Reshaping a nanobody against a halobacterial lysyl-tRNA ligase

The starting design was a 124-residue nanobody that laid its third binding loop, CDR3, across a patch of helices and loops on lysyl-tRNA ligase from Halobacteria. Every structure and outcome described here was computed, and none has been tested in the laboratory.

The target sequence, which may be a single domain of the enzyme: MTDLPDAEFDDDTGRALDELADVVEAGHGGEAIQSEIFETAREHDLDPGDLFTAGYRLFFDTDQGPKLGPFLAELDREFVVRRLRREG

The starting nanobody: QVQLQQSGGGLVQAGGSLRLSCAASGRTSSIYTVGWFRQAPGKEREFVGGIRFSDGSTTYADSVRGRFTISRDDAKATVYLQMNSLKPEDTAVYYCATSPYDYLGYHPGAYDIWGQGTQVTVSS

Predicted complex (target, then binder):
């Protein structure tokens, strides 16, 4: 796995990513993670597309990729949580 | 479950017009939004525009604003993409899509149900 540069996000996006990390840490499945992206974005007054973009930037070289929720559920959970929280 | 069937593509000269159709079947009462995307060879899918069913509002990518118009026919459960003043750079496979959420925005990752794609080729 290639190290990716840290991405910078505004405070609202960062808080939304932290909340998404909590969902992943709790062990929820891929579809639950997918639906939480929309719910979390709306709770933070974000366009869900911006939260998808943030997620893809954290895990890929592009702003697009496979369906994000199920993809994240297939990865190592600790890695995903640390990445979503922008730790390391 | 919802299925999207596309039609209306083809070959057209620059400056010409085409209308694409996206016909929904199945549980069409659960459709909240329809988005249109396009994908040129070697490029990622690009949002073109979309329509929200609750209020009929539309949005468009800057590259097509003023040239493309999205409309719908509720009786036929069909959404249209009217493309005018076509340019060679509009050449792509066009897709319609809907989401299981009330989302109308640029990111294809938010859409689950996709039409089969319709080739549009604009010759110079």

Residues are numbered sequentially along each chain, not by an antibody scheme. In CDR3, Y101, Y103 and A110 gathered around the target's F38, while Y106 and H107 met the helix carrying the target's G49, F52 and T53. The backbone of the nanobody's G109 hydrogen-bonded to target Q34, and its D112 formed a salt bridge with target K67. The nanobody's P108 and framework residues E44 and R45 touched Q64 in a target loop. Each mutant was made from the best design so far, the incumbent, and compared with it.

The first mutant, D102P, replaced a CDR3 aspartate that had no lasting contact with the target. The predicted effect was negative. The model could not place the mutant with confidence. No lost contact explains this, although proline restricts the backbone and may have distorted the loop.

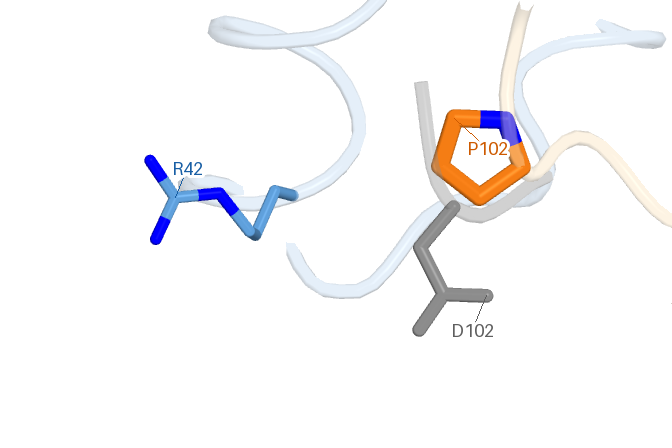
D102P is shown near target R42, with the old side chain in gray, the new one in orange and the target in blue. Throughout, dashed lines are the polar contacts of just the one model drawn; the text follows the consensus of the predictions, so the two can differ.

Y101G removed the CDR3 ring that rested against the target's S35 and F38. This mutant underperformed in silico, and no reliable binding arrangement emerged. Glycine probably left F38 less covered while making the loop floppier.

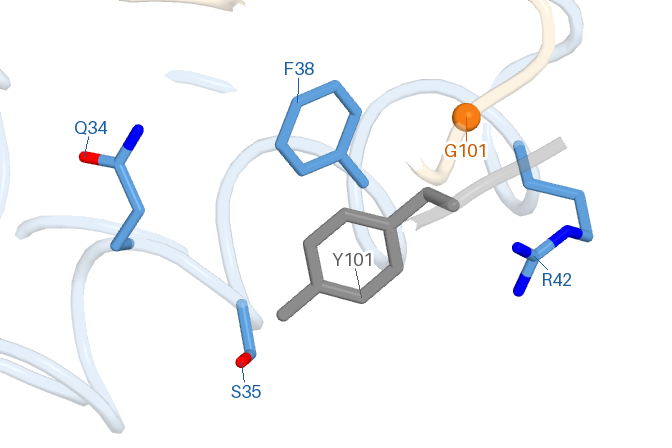
Y101G is shown with target Q34, S35, F38 and R42.

S99G/Y101L/P108L changed three CDR3 residues: a serine that grazed target F38, the tyrosine on target S35 and F38, and a proline against target Q64. The calculation disfavored the combination and left its position uncertain. Losing the proline and adding a glycine could have loosened the loop, but no single change could be blamed.

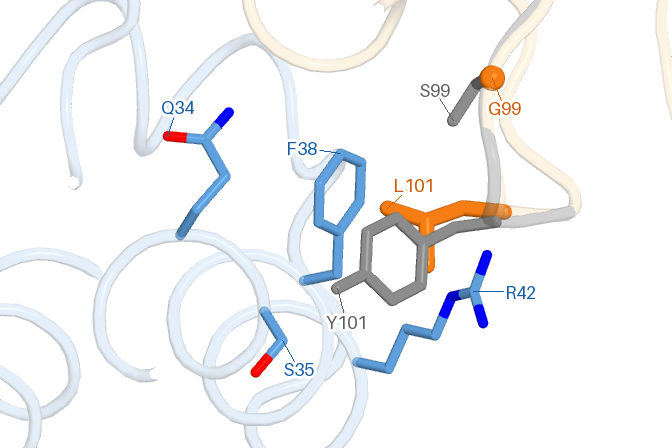
Y101L and S99G are laid onto the earlier design's pose, beside target Q34, S35, F38 and R42.

Y101L alone put a branched hydrophobic side chain in place of the ring touching target S35 and F38. By the model, it was less likely to bind than the starting design, which remained the incumbent. There was no dependable complex to inspect, but hydrophobicity alone apparently could not stand in for tyrosine.

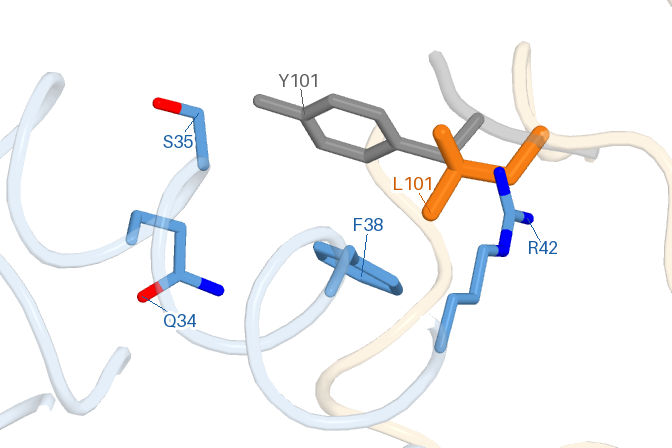
Y101L is overlaid on the earlier design's pose, with target Q34, S35, F38 and R42.

Y32K/T33V/Y101D altered two CDR1 residues with no stable target contact and swapped the same tyrosine, on target S35 and F38, for aspartate. The predicted effect was positive, and all three changes were carried forward. D101 still leaned on the target's F38 and gained a salt bridge to its R42, one helical turn along. That attraction plausibly outweighed the repulsion from nearby target E39. The nanobody's K32 and V33 made no steady contact, though an indirect contribution could not be excluded.

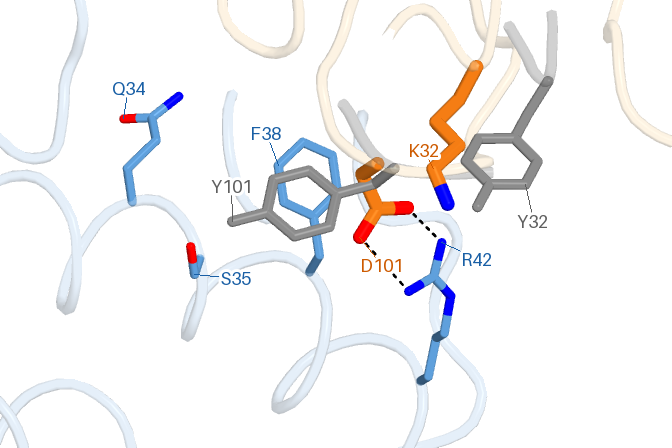
Y101D and Y32K are shown with target Q34, S35, F38 and R42.

H107L replaced a well-connected CDR3 histidine. In the incumbent it lay against the target's G49, F52, T53 and Y56, and hydrogen-bonded to T53 and the backbone of target D63. The mutant outperformed in silico and became the incumbent. Leucine kept only the contacts with target G49 and F52. Meanwhile target Q64 gained a hydrogen bond with framework E44 and lost one with the backbone of framework R45. A polar side chain must shed water to enter an interface, and histidine's hydrogen bonds may not have repaid that cost.

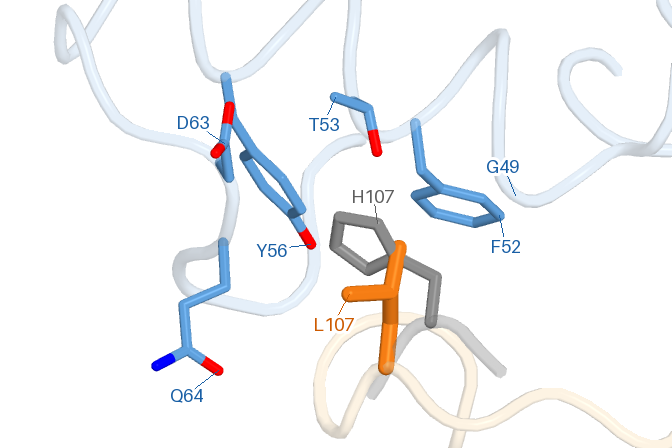
H107L is shown among target G49, F52, T53, Y56, D63 and Q64.

D101L/D102Y/G109E changed the aspartate paired with target R42, its neighbor that now brushed the same arginine, and the glycine whose backbone bonded to target Q34. The calculation strongly disfavored this mutant and found no convincing placement for it. Removing both acids near the arginine and crowding the glycine site were each plausible causes, but this mutant could not separate them.

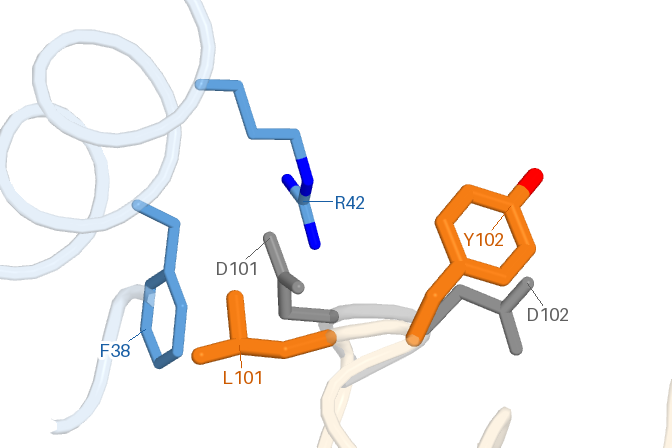
D102Y and D101L are laid onto the earlier design's pose, next to target F38 and R42.

L107F exchanged the leucine against target G49 and F52 for an aromatic ring. The predicted effect was strongly negative, and the model no longer settled on a trustworthy complex. Packing against a glycine means approaching the target's backbone closely, so a larger, rigid ring may not have fitted.

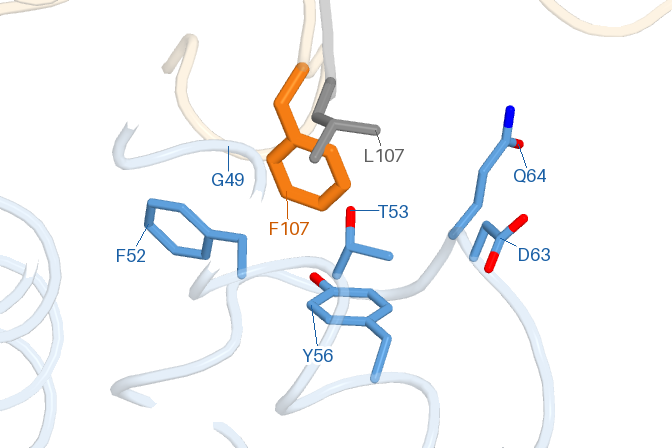
L107F is shown with target G49, F52, T53, Y56, D63 and Q64.

D102W put the largest side chain where aspartate had only a glancing contact with target R42. By the model, this mutant was much less likely to bind, and its position was unresolved. So faint a contact hardly explains the drop. The aspartate may have supported the loop's shape or supplied useful charge near the arginine.

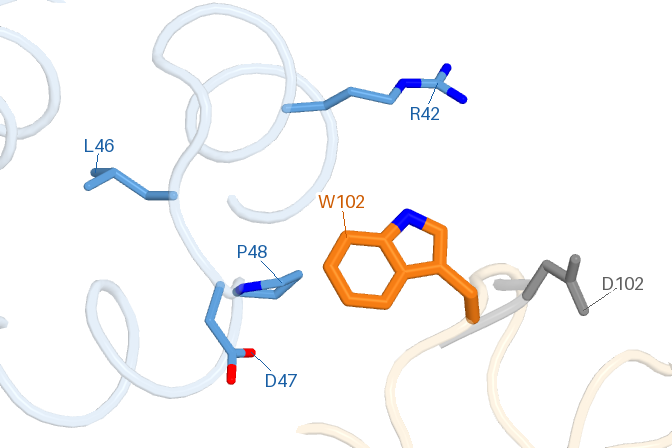
D102W is shown near target R42, L46, D47 and P48.

G109A added just a methyl group to the CDR3 glycine whose backbone hydrogen-bonded to target Q34. It underperformed by a wide margin in silico, with no well-defined binding arrangement. Such sensitivity suggested either very little room or a backbone bend that only glycine adopts easily.

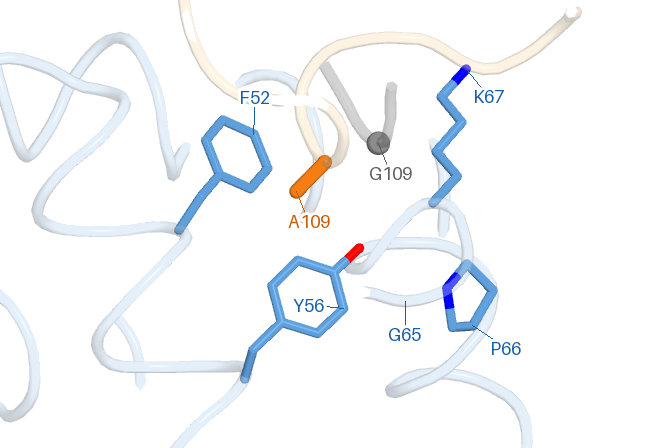
G109A is shown with target F52, Y56, G65, P66 and K67.

Y111V shortened a CDR3 tyrosine that only skimmed target K67. The change was heavily disfavored by the calculation, which could not seat the mutant reliably. The target contacts did not account for this. Perhaps the ring braced CDR3 against the body of the nanobody.

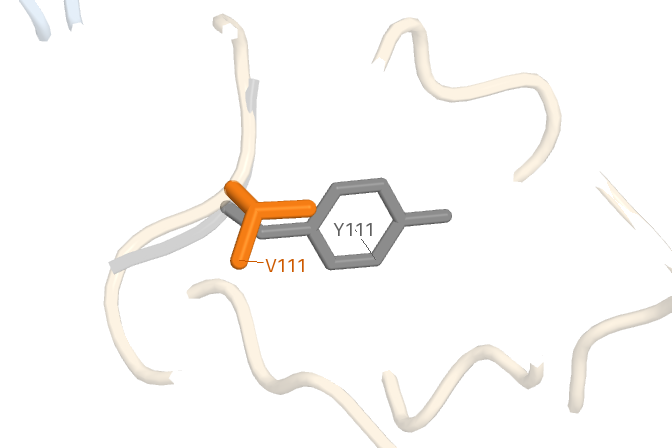
Y111V is shown alone, with no target residue close enough to be drawn.

Y103I replaced a CDR3 tyrosine that nestled against the target's F38, D47, P48 and G49, hydrogen-bonding to D47 and the G49 backbone. The predicted effect was large and negative, and no credible complex resulted. Isoleucine has neither a flat ring nor a hydroxyl, so it probably could not reproduce the packing or the polar contacts.

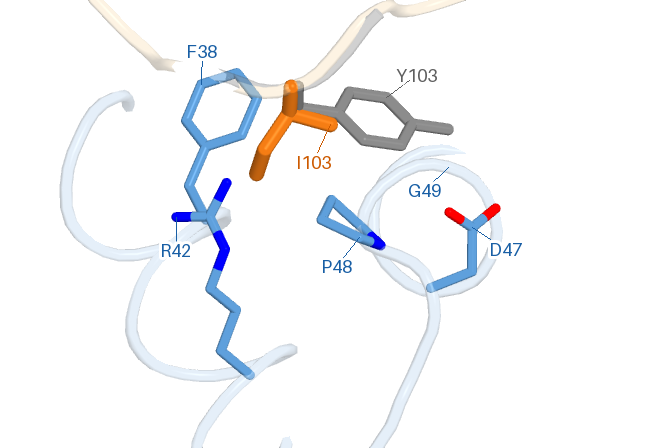
Y103I is overlaid on the earlier design's pose, with target F38, R42, D47, P48 and G49.

D101Y restored the original tyrosine in place of the aspartate that touched target F38 and paired with target R42. The mutant underperformed the incumbent in silico. Tyrosine again lay on the target's S35 and F38, but the salt bridge was gone, and the nanobody's A110 lost its contact with F38. Because the CDR1 changes stayed in place, this reversal indicated that the aspartate was useful in its own right.

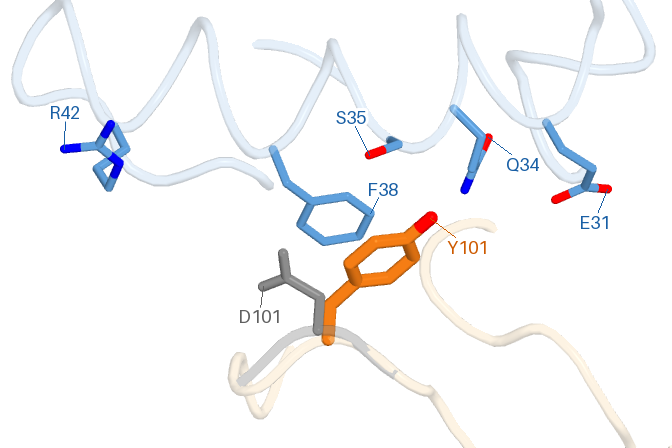
D101Y is shown beside target E31, Q34, S35, F38 and R42.

G109R placed a long, positive side chain at the site whose backbone bonded to target Q34. The model rated it far less likely to bind and gave no assured placement. Since even alanine had fared poorly here, the trouble was probably the loss of glycine more than the added charge.

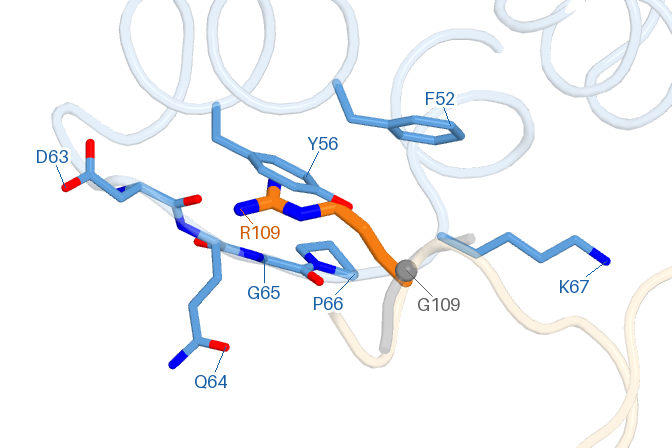
G109R is laid onto the earlier design's pose, near target F52, Y56 and the loop from D63 to K67.

A110L enlarged the CDR3 alanine that sat against the target's F38 and F52. The calculation strongly favored this mutant, and it became the incumbent. Leucine touched the same two phenylalanines, so the gain likely came from filling the space beside them more completely and burying more nonpolar surface.

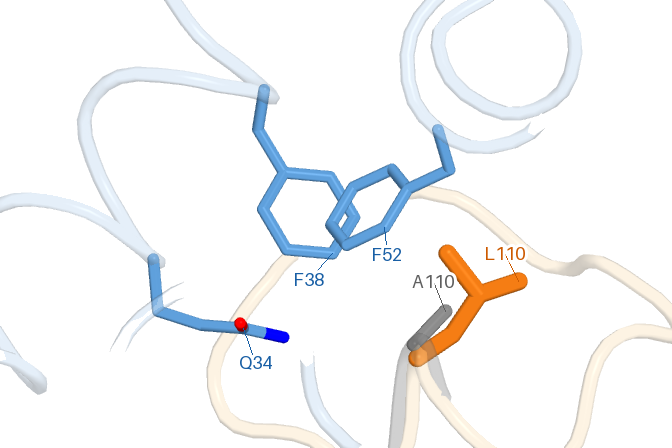
A110L is shown with target Q34, F38 and F52.

D101L, now on its own, replaced the aspartate that lay on the target's F38, close to its E39 and paired with its R42. The predicted effect was sharply negative. Leucine kept the contact with target F38 and removed the repulsion from E39, but gave up the salt bridge. As the two side chains are similar in shape, this pointed to the charge pairing as the valuable feature.

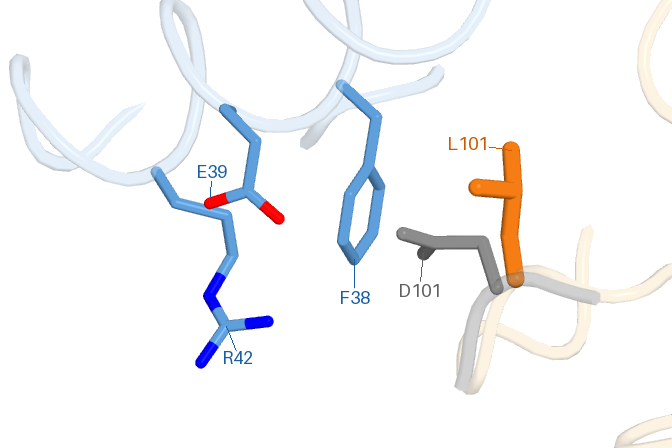
D101L is shown next to target F38, E39 and R42.

L107H returned histidine to a site where the incumbent's leucine now touched target G49 and Q64. This mutant greatly underperformed in silico. Histidine stayed against target G49 and regained its hydrogen bond to target T53. The contacts alone did not explain the loss, but it fitted the idea that burying a polar ring here cost more than the bond returned.

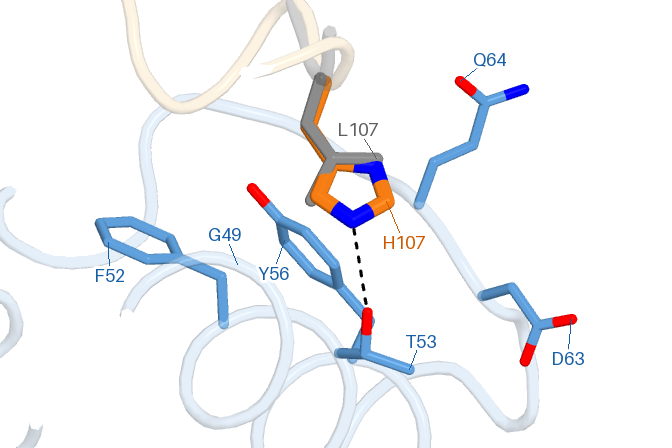
L107H is shown among target G49, F52, T53, Y56, D63 and Q64.

The best design overall carried Y32K/T33V/Y101D/H107L/A110L. By the model, it was far more likely to bind than the starting nanobody, and its interface was predicted with confidence.

Its sequence: QVQLQQSGGGLVQAGGSLRLSCAASGRTSSIKVVGWFRQAPGKEREFVGGIRFSDGSTTYADSVRGRFTISRDDAKATVYLQMNSLKPEDTAVYYCATSPDDYLGYLPGLYDIWGQGTQVTVSS

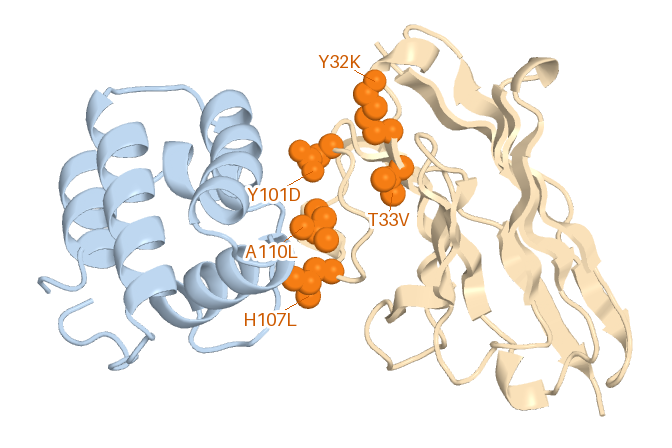
The final complex is shown with the target in pale blue, the nanobody in pale orange and the side chains that differ from the start as orange spheres.

For this target, the predictions favor a nonpolar center with well-placed polar contacts around it. On the nanobody, that means leucine over alanine at 110, against the target's F38 and F52, and leucine at 107, against its G49. It also means aspartate at 101 to pair with target R42, tyrosine at 103 to span target F38 and the stretch from D47 to G49, and glycine at 109, whose backbone bonds to target Q34. The nanobody's D112 and E44 complete the interface at target K67 and Q64 respectively, though neither was varied and D112 also lies near the like-charged target E31.

The predictions argue against histidine or phenylalanine at nanobody position 107, an added side chain at 109, and giving up the charge at 101 or the tyrosine at 103. They also favor keeping the nanobody's D102 and Y111, which scarcely met the target yet tolerated none of the replacements tried.